Engineer: The target is the F-type ATPase subunit delta from Microgenomates group, and the binder is an 87-residue minibinder.

Target sequence: MDILSTILTNTYTIQDLRRRVRLLKSHLENIYFGHHREELSPEDSSWISSLSDSFVSEFNKDNIHALFNSLEDQIKKLNPLVIYLAFEPGQEQIEQIGFWVKKNLTQPKVFEIKIDPALLGGAALVNGGVYKDYSLRSKIGEQGETILAEFKKYIR

Starting binder sequence: MDLIIRVIINLAVFLLRLVRRDPEYLEFALFFSGFGPDRFRFRILGHDIYIRLYSPDIVDVEVRGSVFRVDMSGDDPVIREIRRRRR

This is the structural model for those sequences.
């Protein structure tokens, strides 16, 4: 069973991936060594509870640190699609983007959301250093003089 | 109708017309913004503007909780308030 691939099944952003890896490690450390764990959000608790017994059985007291070191190294090698948005996305939107990424890209399998209100709308994408700007800011920049002229009609 | 709202709606109509002339922009920007081909979200003068298309010429614009129906078939948009936010 590939541990990273199993976690990635329902994990879409690199931020959620890192957070879930830390949560899983903390959860297992509580089980094996009695370490105290902070309370979980309902969403995180639901995710932990969704993990199959067969997946959890891949870990034990003797291998947990080696497995998480390997997992963390694999995560460092990921090169996420970076998506700039003007507005914080909802979970439904994140899932829709995630399905698109998993369907249409061989790599990367995760994305990173960055909020930039200056985009005014639309999105800007960075994949492997290639930048594509589909923002409203870019469209306004292309038509700046025309837009300014229209705006001036309403401000006397 | 509030003058600022009238300015925002007219600018939104202008921007909508501008972005609709670019099919590549529509296809990718709408997808990643989380709205379908008949819905747009813009930030104009610090306000969140939601636009819903009913036809090429008829749209609803939501601003500050009120909804305005805009007929864009003529040179000058015809704006009618259809729902006012109370409180």
């Amino acid at each position: 069973m590939d541990i990273l691939s199993t976690i990635l099944t329902n994990t879409y952003t690199i931020q959620d991936l890192r957070r879930r890896v830390r949560l899983l490690k903390s959860h297992l450390e509580n089980i094996y060594f009695g370490h105290h764990r902070e309370e979980l959000s309902p969403e995180d608790s639901s995710w932990i509870s969704s993990l199959s017994d067969s997946f959890v059985s891949e870990f034990n007291k003797d291998n947990i640190h080696a497995l998480f070191n390997s997992l963390e190294d694999q995560i460092k090698k990921l090169n996420p699609l970076v998506i700039y948005l003007a507005f914080e996305p909802g979970q439904e939107q994140i899932e829709q983007i995630g399905f698109w990424v998993k369907k249409n890209l061989t790599q990367p399998k995760v994305f990173e959301i960055k909020i930039d209100p200056a985009l005014l709308g639309g999105a800007a994408l960075v994949n492997g250093g290639v930048y594509k700007d589909y923002s409203l800011r870019s469209k306004i920049g292309e038509q700046g003089e025309t837009i300014l002229a229209e705006f001036k009609k309403y401000i006397r | 109708m509030d003058l600022i709202i009238r300015v925002i709606i007219n600018l939104a109509v202008f921007l909508l017309r501008l972005v609709r002339r670019d099919p590549e922009y529509l296809e990718f920007a709408l997808f990643f913004s989380g709205f379908g081909p008949d819905r747009f979200r813009f930030r104009i003068l610090g306000h969140d503007i939601y636009i819903r298309l009913y036809s090429p010429d008829i749209v609803d614009v939501e601003v500050r909780g009120s909804v305005f129906r805009v007929d864009m078939s003529g040179d000058d948009p015809v704006i009618r308030e259809i729902r006012r936010r109370r409180r």

Analyst: Every structure and every outcome discussed here is computed by a structure prediction model, and no experiment has checked any of it.

Engineer: The first variant is V19A, on the binder's helix 1. V19 only grazes the target's L136 and K139. What does trimming it do?

Analyst: Predicted affinity is about unchanged, so the parent sequence stays as it is. The model doesn't place A19 confidently against the target. V19 has little contact to lose, which probably explains the small effect.

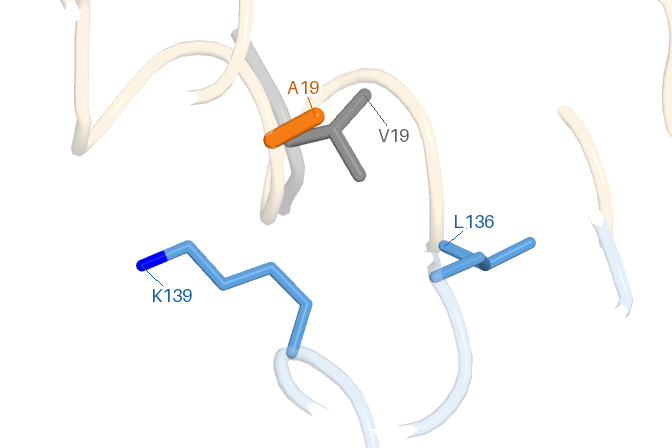
Close-up of V19A, with the old side chain in gray, the new one in orange and the target's L136 and K139 in blue. In every panel, a dashed line is a polar contact in that particular model; the text goes by what most predictions agree on, which may be fewer bonds.

Engineer: Next is L18I + Y25R + F28M. Binder L18, on helix 1, rests on the target's K139 and Q143. On helix 2, Y25 touches Y134, S135, L136 and K139 and hydrogen-bonds to the backbone of L136, while F28 sits against Y134.

Analyst: No clear change in binding is predicted, and none of the three is carried forward. The model places none of the new side chains with confidence, so the contacts don't explain the result. An arginine near the target's K139 might be expected to suffer from like charges, but no penalty shows in this combination.

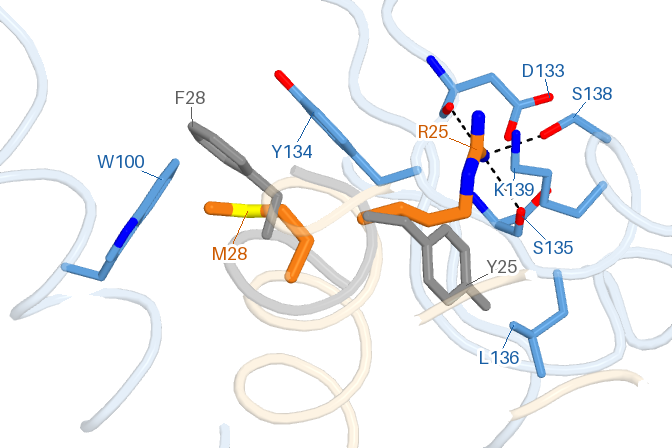
Close-up of Y25R and F28M with the target's W100, D133, Y134, S135, L136, S138 and K139.

Engineer: What about N10Y + L18V + F40V? Binder N10, on helix 1, hydrogen-bonds to the target's Y154 and lies against it. L18 is as before, and F40, on strand 1, has no steady contact with the target.

Analyst: This variant is predicted to bind about as well as the parent sequence, which is kept. Y10 still lies against Y154, now without the hydrogen bond, and V18 keeps Q143 but not K139. V40, like F40, has no steady partner. One aromatic ring against another may make up for the lost polar contact at position 10.

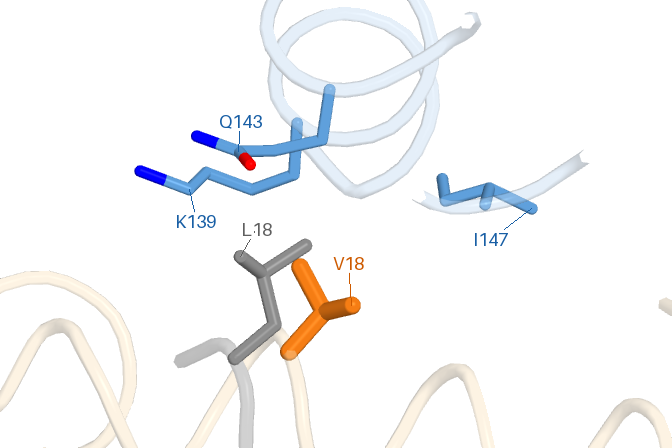
Close-up of L18V with the target's K139, Q143 and I147.

Engineer: Now a single substitution, F14V, in the middle of helix 1. F14 contacts T146, I147 and E150 on the target.

Analyst: It is predicted to improve binding, and V14 is carried forward. The smaller side chain meets I147, E150, F151 and Y154. Nearby, binder R17 gains a hydrogen bond to Y154 while N10 loses its own. A compact nonpolar residue probably suits this crowded, largely nonpolar patch better than a bulky ring.

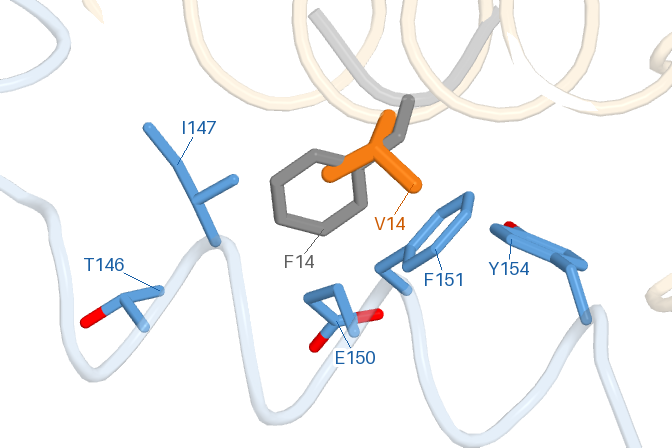
Close-up of F14V with the target's T146, I147, E150, F151 and Y154.

Engineer: With V14 in the parent sequence, consider V7I, near the start of helix 1. V7 sits against the target's F151.

Analyst: Predicted affinity hardly moves, and V7 stays. I7 touches the same F151. Both residues are nonpolar and branched, so the extra carbon apparently adds little.

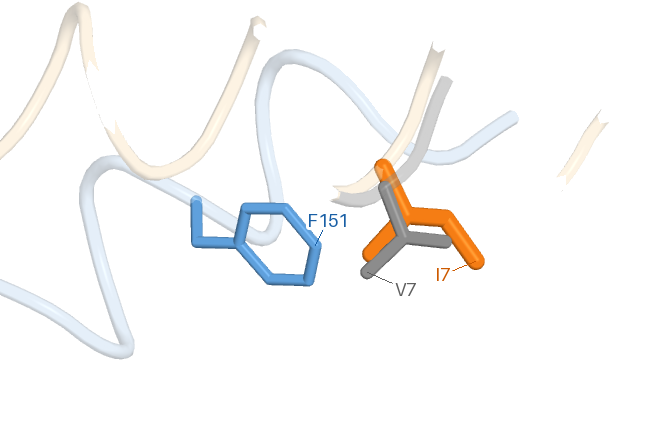
Close-up of V7I with the target's F151.

Engineer: D75E changes a binder loop. D75 is only marginally near the target's Y154.

Analyst: No real gain or loss is predicted, and D75 is kept. E75 is just as marginal. The charge is the same and there is almost no contact to alter, so a flat result is plausible.

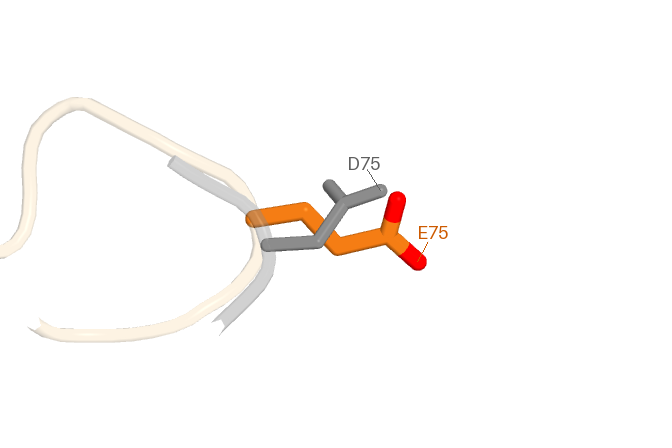
Close-up of D75E, with no target residue close enough to be drawn.

Engineer: L15D + Y25L touches both helices. Binder L15 now contacts the target's L136, I140 and I147. Y25 contacts Y134, S135 and K139 and hydrogen-bonds to the backbone of S135 and L136.

Analyst: The pair is expected to hurt binding badly, with a large predicted loss, and it is dropped. Neither new side chain is confidently placed. D15 would put a negative charge among nonpolar residues, and L25 cannot make tyrosine's hydrogen bonds. Either could contribute, but the pair doesn't show how much each matters.

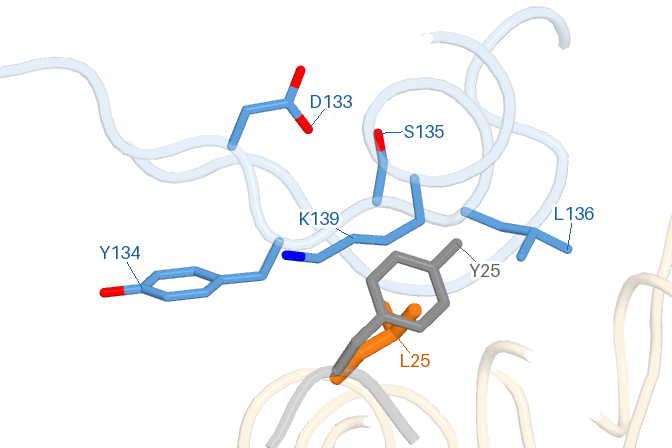
Close-up of Y25L with the target's D133, Y134, S135, L136 and K139.

Engineer: How does R43W fare? Binder R43, on strand 1, lies against the target's F87 and L120, and its backbone hydrogen-bonds with the backbone of L120.

Analyst: Predicted binding is much the same, and R43 remains. W43 keeps both side-chain contacts and the backbone pairing, though binder V13 loses Y154 and V14 loses F151. The backbone bond doesn't rely on the arginine side chain, which may be why the position tolerates the swap.

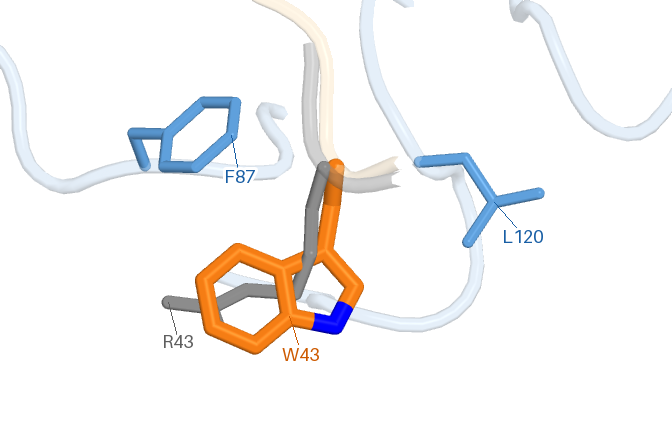
Close-up of R43W with the target's F87 and L120.

Engineer: Then L18M + E24Q + R43F. L18 contacts the target's K139, Q143 and I147. E24, on helix 2, hydrogen-bonds to Y134, and R43 is as just described.

Analyst: This combination is predicted to impair binding, so the parent sequence is unchanged. The model isn't confident where any of the three new side chains sit, and the contacts don't say which substitution is responsible.

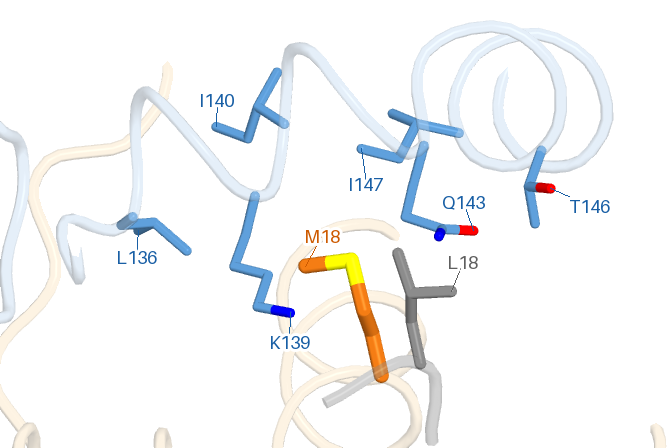
Close-up of L18M with the target's L136, K139, I140, Q143, T146 and I147.

Engineer: A29F enlarges a small residue on helix 2. A29 makes only slight contact with the target's G122 and Y134.

Analyst: Predicted affinity is higher, and F29 joins V14 in the parent sequence. F29 reaches G121, G122 and L136. The gain comes even though E24 loses its hydrogen bond to Y134 and Y25 loses the one to the L136 backbone. The likely reason is that a large nonpolar ring covers surface the alanine leaves open.

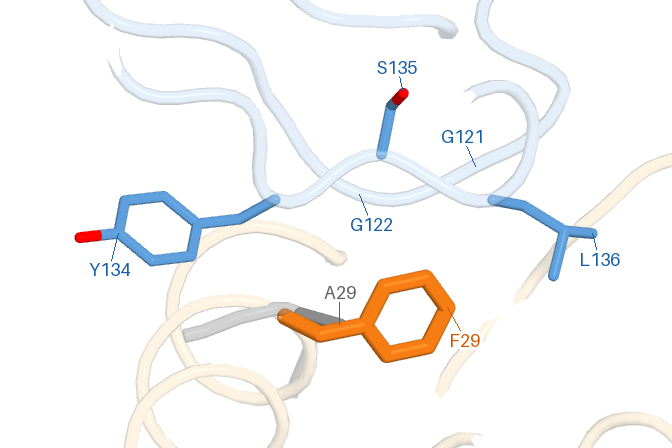
Close-up of A29F with the target's G121, G122, Y134, S135 and L136.

Engineer: Now N10Y + L15I + F31L. N10 touches the target's Y154; L15 touches L136, I140 and I147; and F31, on helix 2, touches I97 and W100.

Analyst: Together they are predicted to boost binding, and all three are carried forward. Y10 meets F151 and Y154. I15 keeps only L136. L31 touches Q96, I97 and W100, and its backbone hydrogen-bonds to Q93. The added nonpolar contact at positions 10 and 31 may help, but credit can't be divided among the three.

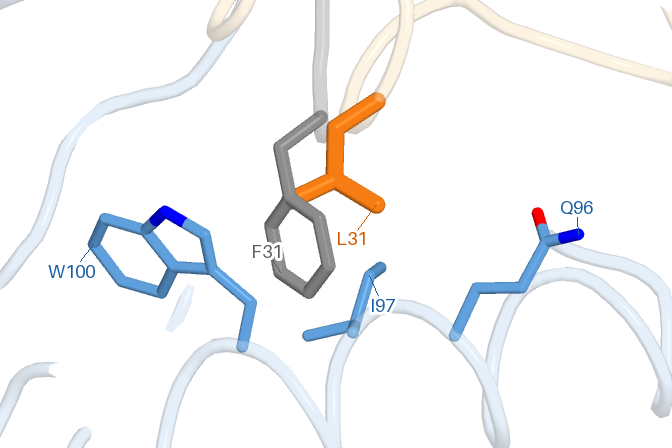
Close-up of F31L with the target's Q96, I97 and W100.

Engineer: F29W + F42L revisits position 29. F29 contacts the target's G121, G122 and L136, and F42, on strand 1, sits against L136.

Analyst: Little difference is predicted, and both phenylalanines stay. W29 keeps G122 and L136 and hydrogen-bonds to the backbone of Y134, while L42 still meets L136. Each new residue is large and nonpolar like the old one, which fits the flat result.

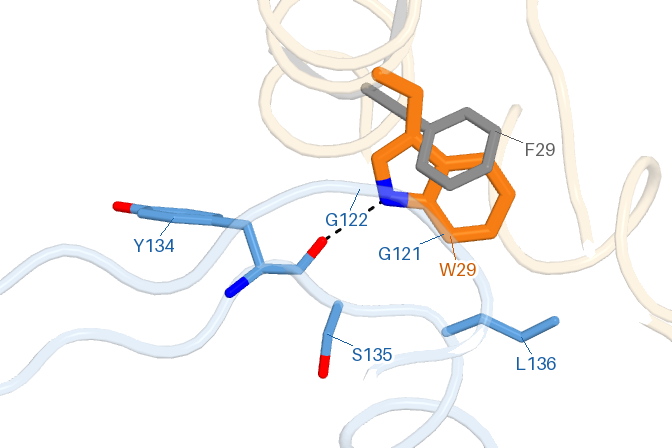
Close-up of F29W with the target's G121, G122, Y134, S135 and L136.

Engineer: And L18F alone? L18 contacts the target's K139, Q143 and I147.

Analyst: The prediction is again neutral, and L18 is kept. F18 gives up K139, reaches T146, and retains Q143 and I147. This part of helix 1 seems to accept nonpolar side chains of different sizes.

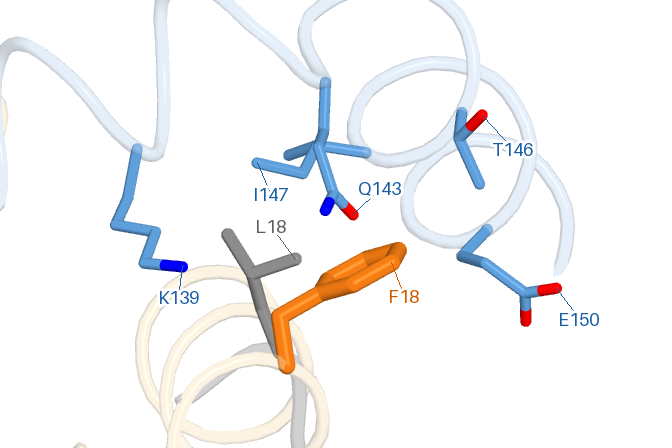
Close-up of L18F with the target's K139, Q143, T146, I147 and E150.

Engineer: L11V + R41Y + F42M is next. L11, on helix 1, touches the target's F151. R41, on strand 1, lies against F87 and hydrogen-bonds to the backbone of E88. F42 sits against L136.

Analyst: The trio is predicted to diminish binding and is rejected. V11 and M42 keep their partners. Y41 contacts A86 and F87 but lacks the bond to E88, and R43 loses its hydrogen bond to the A86 backbone. The lost polar contacts may matter, though this variant doesn't isolate position 41.

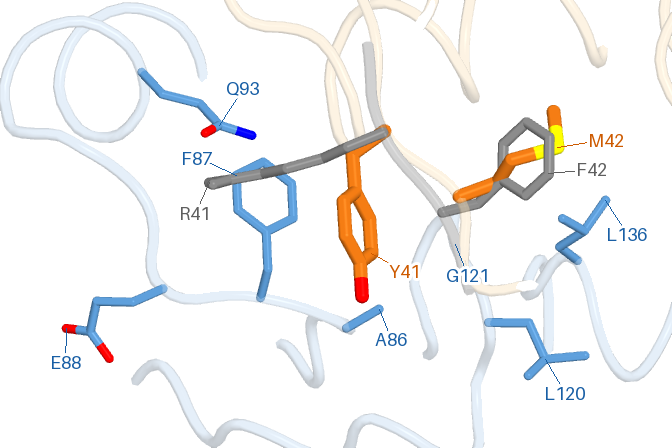
Close-up of R41Y and F42M with the target's A86, F87, E88, Q93, L120, G121 and L136.

Engineer: So R41M tests that position by itself, with the same starting contacts to F87 and the E88 backbone.

Analyst: Binding is predicted to be weaker, and R41 stays. M41 still touches F87 but has no hydrogen bond to E88. Methionine can replace the nonpolar contact but not arginine's charge or hydrogen bonding, which probably accounts for the loss.

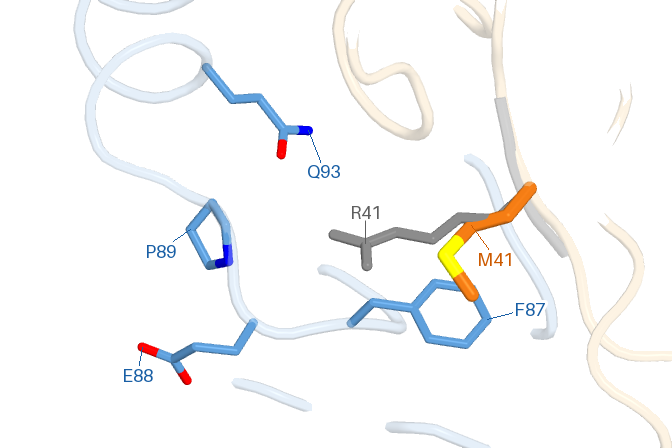
Close-up of R41M with the target's F87, E88, P89 and Q93.

Engineer: I15A + Y25A + L31P changes three contact positions. I15 meets the target's L136. Y25 contacts Y134 and K139 and hydrogen-bonds to the Y134 backbone. L31 touches Q96, I97 and W100, with its backbone bonded to Q93.

Analyst: A large loss in affinity is predicted, and nothing is carried forward. A15 still meets L136, A25 is barely in reach of Y134 and K139, and P31 keeps only W100. Lost side-chain bulk, and a proline placed within a helix, are both plausible causes, but their shares can't be separated.

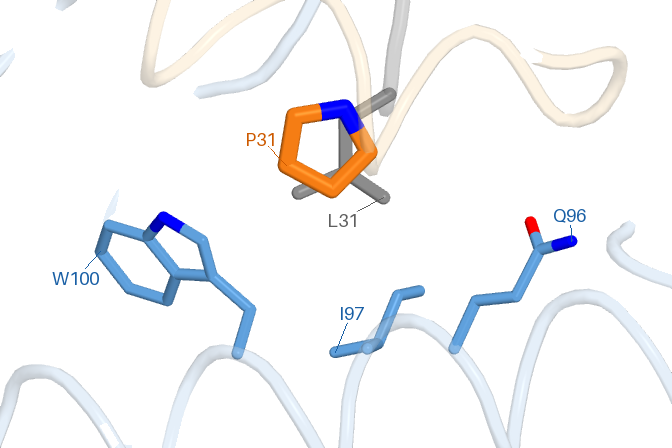
Close-up of L31P with the target's Q96, I97 and W100.

Engineer: What happens with L18V + F28M? L18 contacts the target's K139, Q143 and I147, and F28, on helix 2, contacts W100, A123 and Y134.

Analyst: The pair is predicted to improve binding, and both substitutions enter the parent sequence. V18 keeps only Q143, and M28 keeps W100 and Y134. Elsewhere, binder R21 gains a salt bridge with E150, while L31 loses its backbone bond to Q93. With contacts both gained and lost, the reason stays unclear, and neither substitution can be credited alone.

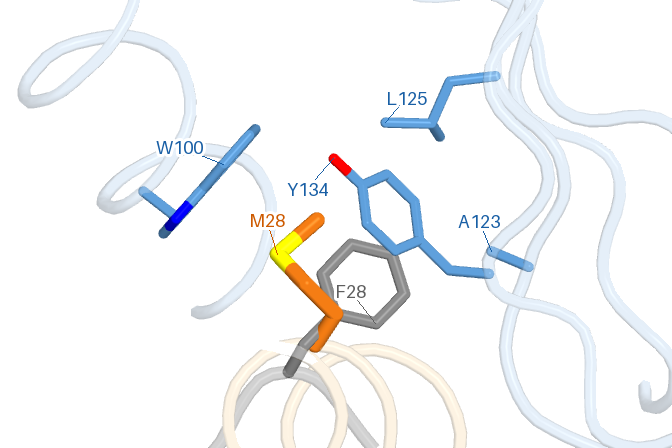
Close-up of F28M with the target's W100, A123, L125 and Y134.

Engineer: Which design is the best overall, and what separates it from the start?

Analyst: It is this last parent sequence, carrying N10Y + F14V + L15I + L18V + A29F + F28M + F31L. Its predicted affinity is far higher than the starting design's.

Final binder sequence: MDLIIRVIIYLAVVILRVVRRDPEYLEMFLLFSGFGPDRFRFRILGHDIYIRLYSPDIVDVEVRGSVFRVDMSGDDPVIREIRRRRR

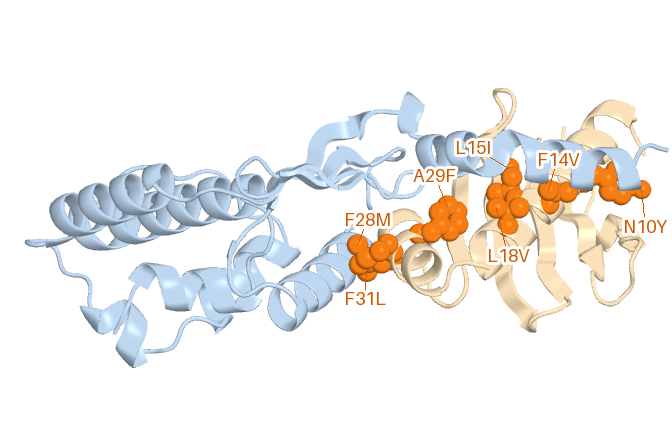
The whole final complex, with the target in pale blue, the binder in pale orange, and the side chains that differ from the start as orange spheres.

Engineer: What does this target want from a binder?

Analyst: The predictions favor a nonpolar face on helix 1. Positions 7, 10, 11, 14 and 15 meet the target's I147, F151, Y154 and L136. Position 14 gives the clearest lesson there, since valine alone beats phenylalanine. Tyrosine at 10 is accepted, and aspartate at 15 is best avoided, though it was tried only alongside Y25L. Position 18 is forgiving: valine, leucine and phenylalanine all serve.

On helix 2, position 29 wants a large aromatic against G121, G122 and L136; phenylalanine by itself beats alanine, and tryptophan looks comparable. Leucine at 31 and methionine at 28 sit in improved combinations near W100, but neither is proven alone. Tyrosine at 25 looks worth keeping for its contacts with Y134 and K139. The doubt is real, because leucine and alanine there appear only in poor combinations, and arginine appears in a neutral one. F32 fills a nonpolar pocket around I83, L85, I97 and L125, but no variant tests it.

On strand 1, keep arginine at 41, where contact with F87 pairs with a hydrogen bond to the E88 backbone; methionine alone is predicted to cost affinity. Position 43 is looser, since tryptophan alone changes little. The salt bridges from R21 to E150 and from D22 to K139 suit the charges on the target, yet they too remain untested. Avoid buried charge on the nonpolar face, proline within helix 2, and effort spent on residues such as V19 and D75 that hardly meet the target.